Engineer: The target is a bifunctional nuclease family protein from Halorussus: MDADIDAVRVAMTDDGPVPVIVLAPNDEEGVLPIFIGFEEAVSIARGMEAEDIGRPMTHDLTLDLVEELGGRVTRVVVSALEDNTYIADLHVDTPRGEAVVDARPSDSLALAARTNAPVEVEDDVFESGRRDRDEFDQLQDIKEVVDLEP

The starting nanobody, numbered sequentially along its chain, is: QVQLQESGGGLVQAGGSLKLSCTASGLSLSIFGAGWFRQIARKKREFVASIDGIEGNTNYLDSVKGRFIISRDDAKNTLYLQMNSLKPEDTAVYYCAAAITAYSYIDVDEVNYWGQGTQVTVSS

Predicted complex (target, then binder):
């Protein structure tokens, strides 16, 4: 099913912030939350803001390499939950045809945010991990916790 | 500091009931996965029950399903386990657990925070 990156949010704990990506399927009431590391969350948020200030991050370099080799990111699919770990398929058009790369959701979504490539979630993955949007709407957006610009 | 504190354990006769409580500080039980595990003597901790989200999606160990009820009070940040129709094989140390995960099932290896444990003893 088609989904949007609704927000990158932060749950505050006494042991520090815990970032979460909130994926919102277009035709469903729930969300798919994915807990990730702080650096990955910042990278996704920077990609969503379309700001590129300072030296390139790893995800910027990755896209430059893909494009220099004649490729283009075409879509990202959160395709499985295995051993409590989400898996993404990164789809790339190349001169030799479509390539599908098994990747972390955090990396794939960071690339999708920069390219505006479509994001999808497999139906069984969404049903396994779906939560109510209300659980996450009260959390701070990561933009309010960190400065995404230098 | 994140802390989980269990209470409510004790000695009860078979067929009886007991309610365990776990109060959390330093994290919200409504955002993260939360649940109960137990350790029967000389065995690994085994999953008992878990709850997630506002809708309260729950999972139970098959041997306790229908007898145990997990619940959560968000205002008190407190997790509960109502244990009914207790059997001697339910005798164990019961642990409150929290995990950095959004889904209702919690693997023992993914628990980020453990309580101290509370002893439940069911006599014949």

Analyst: All the structures and binding changes here are computational predictions, not observations.

Engineer: What does Gly53→Tyr do in the binder's CDR2?

Analyst: It is predicted to weaken binding, so the starting design stays. Gly53 only grazes the target's Arg131 and Glu135, and with tyrosine there the complex cannot be modelled reliably. The loop may lack room for a ring, or may depend on glycine's backbone flexibility.

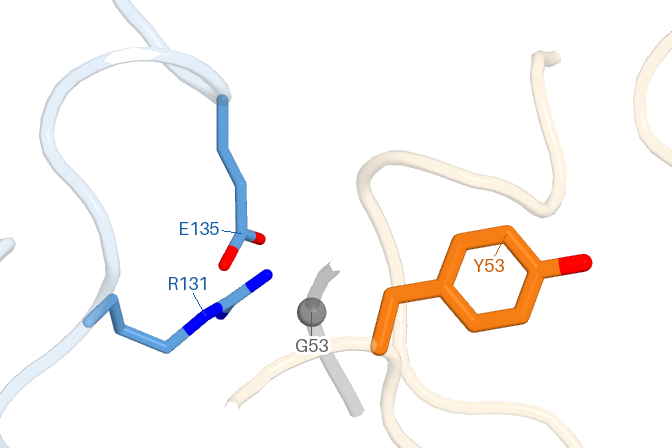
Gly53→Tyr near the target's Arg131 and Glu135, with the old residue gray, the new one orange and the target's residues blue. Throughout, dashed lines are the polar contacts of just the one model drawn; the text follows the consensus of the predictions, so the two can differ.

Engineer: How about Tyr103→Leu, in CDR3?

Analyst: That mutation is predicted to boost binding, and it is carried forward. Tyr103 rests against the target's Leu81 and Asn84 and hydrogen-bonds to Asn84, including its backbone. Leucine gives up those bonds but keeps the packing, while the binder's Tyr105 gains a backbone hydrogen bond to Asn84. My inference is that a smaller, nonpolar side chain fits better beside Leu81.

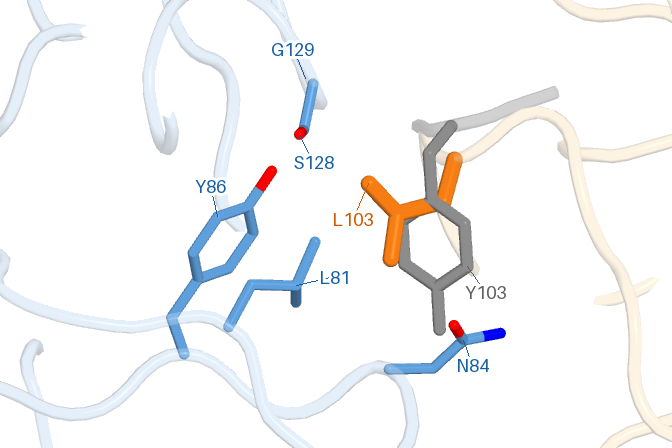
Tyr103→Leu with the target's Leu81, Asn84 and Tyr86.

Engineer: What if Asp107→Glu and Tyr113→Asp are made together in CDR3?

Analyst: The pair is computed to be highly unfavorable and is dropped. In the best design so far, Asp107 hardly reaches the target's Asn84, whereas Tyr113 lies against the target's Asp15 and hydrogen-bonds to it. The variant has no dependable pose. Replacing that ring with a negative charge facing Asp15 is a plausible cause, though the two mutations cannot be separated.

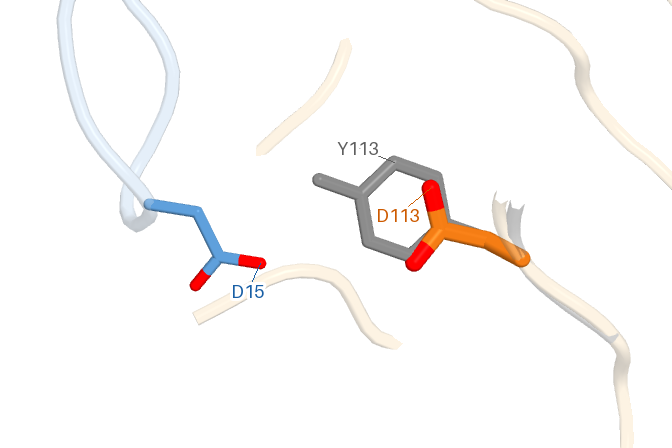
Tyr113→Asp beside the target's Asp15, with the variant overlaid on the earlier design's pose.

Engineer: And Val108→Glu, in the same loop?

Analyst: It is predicted to be neutral, and valine stays. Neither side chain makes lasting contact with the target, which probably explains why the added charge matters so little.

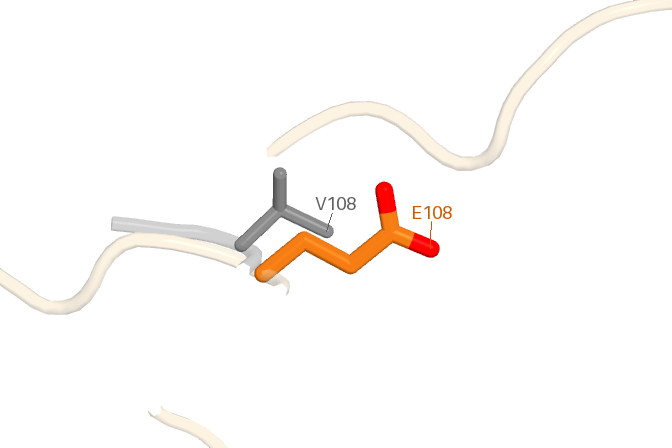
Val108→Glu, with no target residue close enough to draw.

Engineer: What happens with Leu103→Gln?

Analyst: Glutamine is predicted to diminish binding, so leucine is kept. It still packs against the target's Leu81 and Asn84, and it adds a hydrogen bond to the target's Tyr86. A polar amide has to shed water to enter an interface, and here the new bond may not repay that cost.

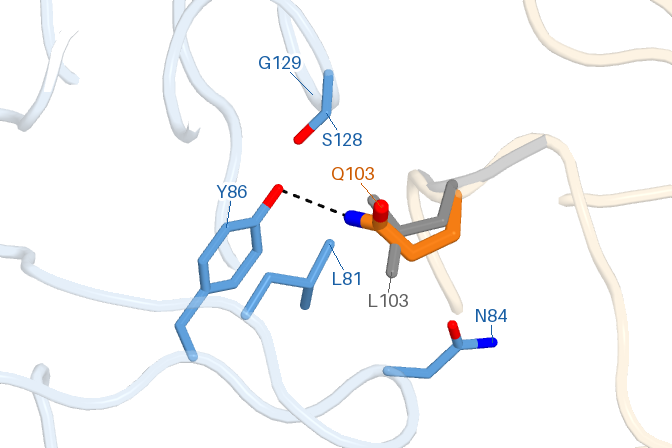
Leu103→Gln with the target's Leu81, Asn84 and Tyr86.

Engineer: How do Tyr105→Leu and Glu110→Tyr fare together in CDR3?

Analyst: They are predicted to be beneficial, and both join Leu103 in the best design so far. Position 105 loses its backbone hydrogen bond to the target's Asn84, and the leucine has no persistent contact. Glu110 packs against Asn84 and hydrogen-bonds to it; Tyr110 instead covers both Asp83 and Asn84 and bonds to the backbone of Asp83. A neutral ring may suit this acidic loop better than a carboxylate does, but neither mutation can be credited alone.

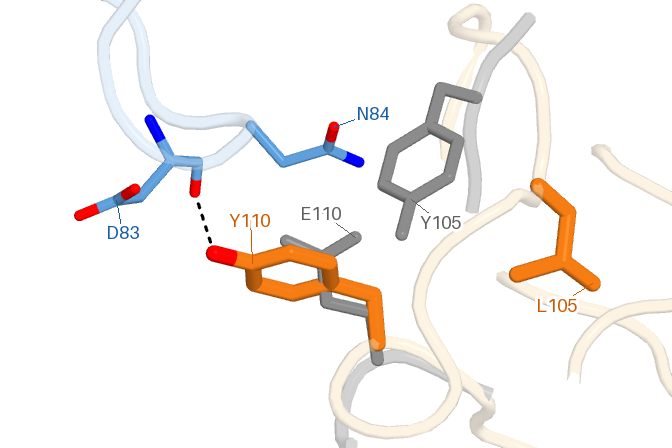
Glu110→Tyr and Tyr105→Leu with the target's Asp83 and Asn84.

Engineer: What about Tyr113→Trp?

Analyst: Tryptophan is predicted to strengthen binding and is retained. Like tyrosine, it can donate a hydrogen bond, and it keeps the one to the target's Asp15, although the packing against that residue is lost. The binder's framework residue Val2 also gains a backbone hydrogen bond to Asp15. The larger ring may help settle the binder's N-terminus against this target loop.

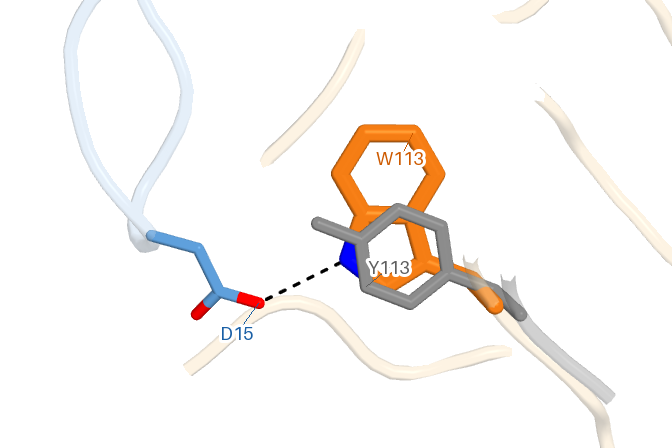
Tyr113→Trp beside the target's Asp15.

Engineer: Suppose Phe32→Tyr in CDR1 is combined with Gly53→Gln in CDR2.

Analyst: That variant is predicted to be strongly deleterious, and neither mutation is kept. Phe32 sits in a largely nonpolar patch formed by the target's Ala11, Thr13, Val18 and Phe35, while Gly53 just brushes Arg131 and Glu135. No trustworthy pose emerges after the change. A hydroxyl could be hard to bury in that patch, but tyrosine at 53 is unfavorable by itself, so adding a side chain there is equally suspect.

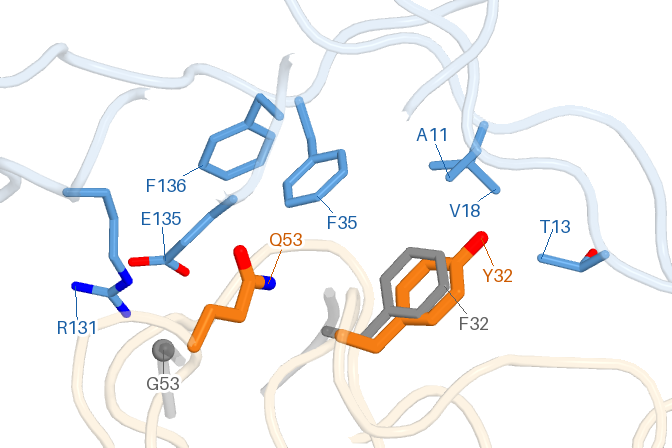
Phe32→Tyr and Gly53→Gln, overlaid on the earlier design's pose, with the target's Ala11, Thr13, Val18, Phe35, Arg131 and Glu135.

Engineer: What comes of Ile100→Leu with Ser104→Asp, both in CDR3?

Analyst: Predicted binding weakens sharply, so the best design so far stands. Ile100 contacts the target's Val18 and Phe35, but leucine, which branches farther from the backbone, keeps only Phe35. Ser104 scarcely meets the target's Asn84, and aspartate forms a hydrogen bond with it. The lost packing could be responsible, as could a new negative charge near an acidic loop.

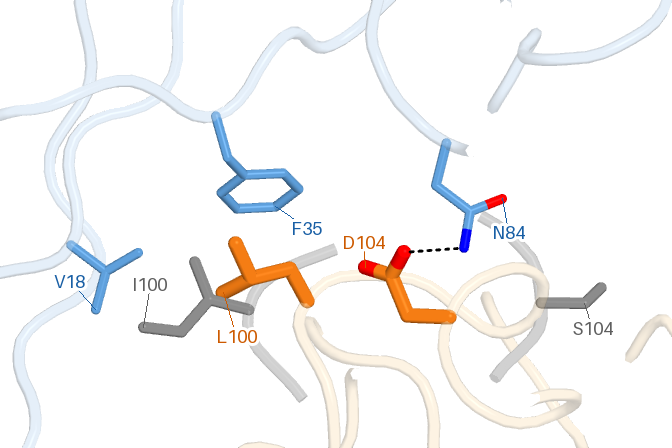
Ile100→Leu and Ser104→Asp with the target's Val18, Phe35 and Asn84.

Engineer: And Ser30→Asp in CDR1, together with Val108→Glu?

Analyst: The combination is computed to make little difference and is not adopted. Ser30 has only marginal contact with the target's Glu135, while Asp30 makes a backbone hydrogen bond to the target's Arg131. Position 108 again stays clear of the interface. Meanwhile the binder's Ile31 loses its packing with the target's Phe35, and the binder's Phe32 loses Ala11. The gain and the losses may roughly cancel.

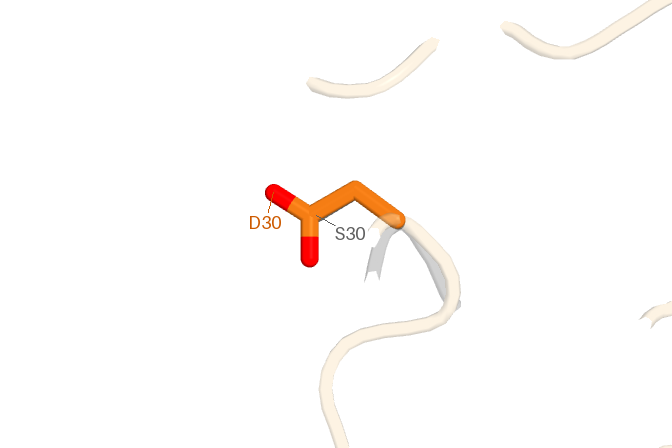
Ser30→Asp, with no target residue near enough to be shown.

Engineer: What does Leu103→Tyr do in the current background?

Analyst: Restoring tyrosine is computed to be unfavorable, so Leu103 remains. Leucine now packs against the target's Leu81, Asn84 and Tyr86. Tyrosine regains a hydrogen bond to the backbone of Asn84 but loses Tyr86, and the binder's Tyr110 no longer packs against Asp83. The binder's Ser30 and Ile31 do gain backbone hydrogen bonds to Arg131. As with glutamine, extra hydrogen bonding seems to be worth less than leucine's nonpolar fit.

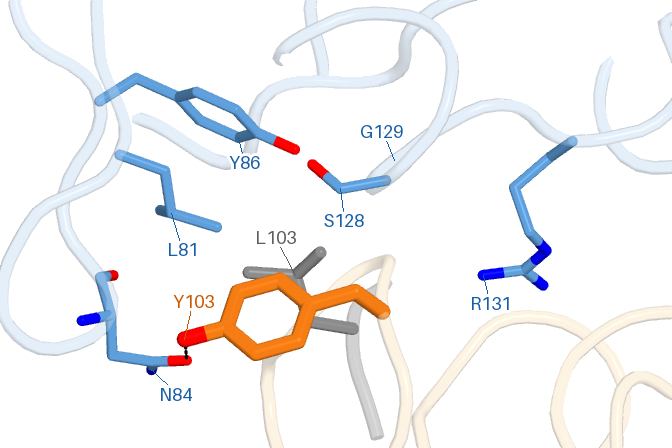
Leu103→Tyr with the target's Leu81, Asn84, Tyr86 and Arg131.

Engineer: How does Ala102→Arg with Leu103→Val compare?

Analyst: It is predicted to diminish binding greatly and is set aside. Ala102 nestles against the target's Pro33, and its backbone hydrogen-bonds to Arg131. Arginine trades both for packing against the target's Thr85 and Tyr86, a backbone hydrogen bond to Tyr86 and a bond to the backbone of Phe35. The shorter Val103 keeps Leu81 and Asn84 but misses Tyr86, and the binder's Phe32 loses Ala11. The bulky arginine may displace the loop, though valine's reduced reach could also contribute.

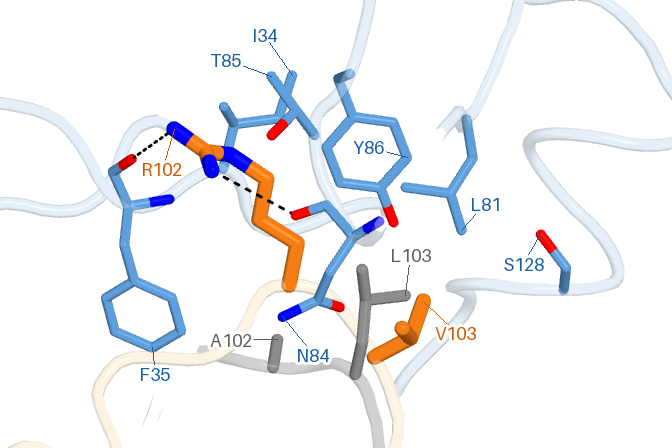
Ala102→Arg and Leu103→Val, with the old binder overlaid on the new pose, among the target's Phe35, Leu81, Asn84, Thr85 and Tyr86.

Engineer: What about Gly26→Ile, in CDR1?

Analyst: Isoleucine is predicted to be severely deleterious, and glycine stays. The backbone of Gly26 hydrogen-bonds to the backbone of the target's Asp14, and the variant cannot be placed on the target with confidence. Such a close approach may leave no space for a side chain.

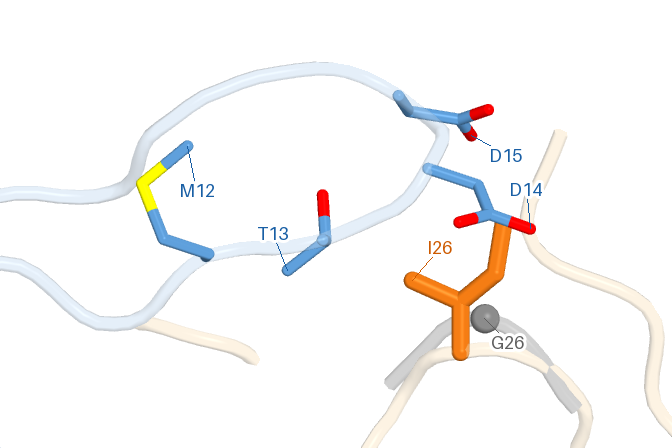
Gly26→Ile, overlaid on the earlier design's pose, with the target's Met12, Thr13, Asp14 and Asp15.

Engineer: And Gly26→Glu?

Analyst: This too is computed to be very unfavorable and is discarded. In place of glycine's backbone bond to the target's Asp14, there is again no reliable pose. Charge repulsion could contribute, but uncharged isoleucine also does badly, so the shared explanation is more likely glycine's small size or the backbone angles it allows.

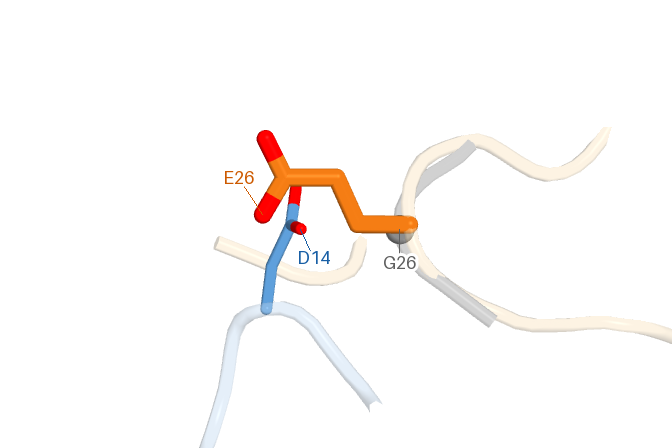
Gly26→Glu beside the target's Asp14, with the variant overlaid on the earlier design's pose.

Engineer: What happens when Phe32→Tyr is paired with Thr101→Val in CDR3?

Analyst: A large drop in binding is predicted, and both mutations are left out. Phe32 packs into the target's Ala11, Thr13, Val18 and Phe35 patch, Thr101 lightly touches Phe35 and Asn84, and the variant's pose is too uncertain to interpret. Both variants carrying Tyr32 fare this way, which suggests the hydroxyl is unwelcome, although it never appears without another mutation.

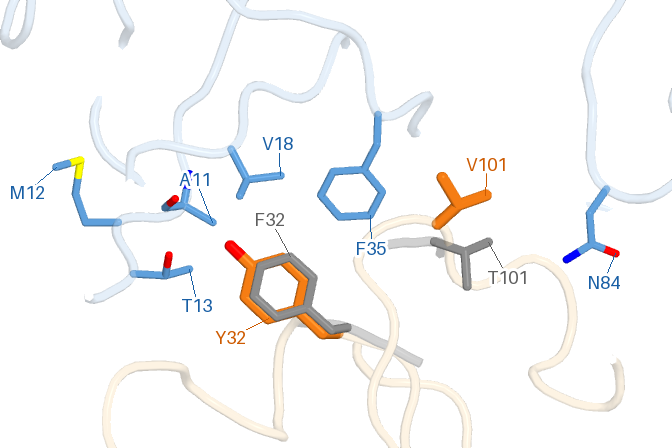
Phe32→Tyr and Thr101→Val, overlaid on the earlier design's pose, with the target's Ala11, Thr13, Val18, Phe35 and Asn84.

Engineer: Which design is best overall?

Analyst: The one carrying Tyr103→Leu, Tyr105→Leu, Glu110→Tyr and Tyr113→Trp. It is predicted to bind far better than the starting design, and its interface is modelled with confidence. Its sequence is: QVQLQESGGGLVQAGGSLKLSCTASGLSLSIFGAGWFRQIARKKREFVASIDGIEGNTNYLDSVKGRFIISRDDAKNTLYLQMNSLKPEDTAVYYCAAAITALSLIDVDYVNWWGQGTQVTVSS

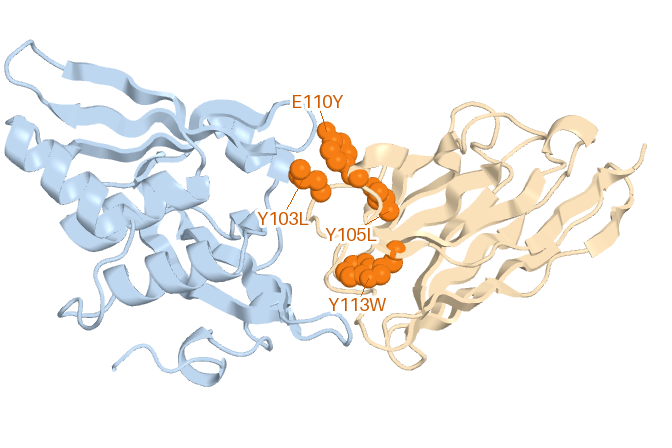
The whole final complex, with the target pale blue, the binder pale orange and the side chains that differ from the start as orange spheres.

Engineer: So what does this target want from a binder?

Analyst: The predictions favor a nonpolar core, with the binder's Ile31, Phe32 and Ile100 gathered around the target's Phe35, and the latter two also against Val18. They favor leucine at 103 against the target's Leu81, Asn84 and Tyr86, and, less certainly, a small Ala102 against Pro33. At the acidic loops, the preferred side chains are neutral rings that can donate hydrogen bonds: Trp113 at the target's Asp15, and Tyr110, which comes paired with Leu105, at Asp83. The binder's Asp52 forms a salt bridge with Arg131 and its Ile54 contacts Asp134 and Glu135, though neither is varied.

The predictions also favor keeping glycine at 26 and 53, while position 108 tolerates a charge. They argue against tyrosine or glutamine at 103, even with added hydrogen bonds. On the weaker evidence of paired mutations, they also argue against a hydroxyl at 32, leucine at 100, a bulky residue at 102 and aspartate at 104 or 113.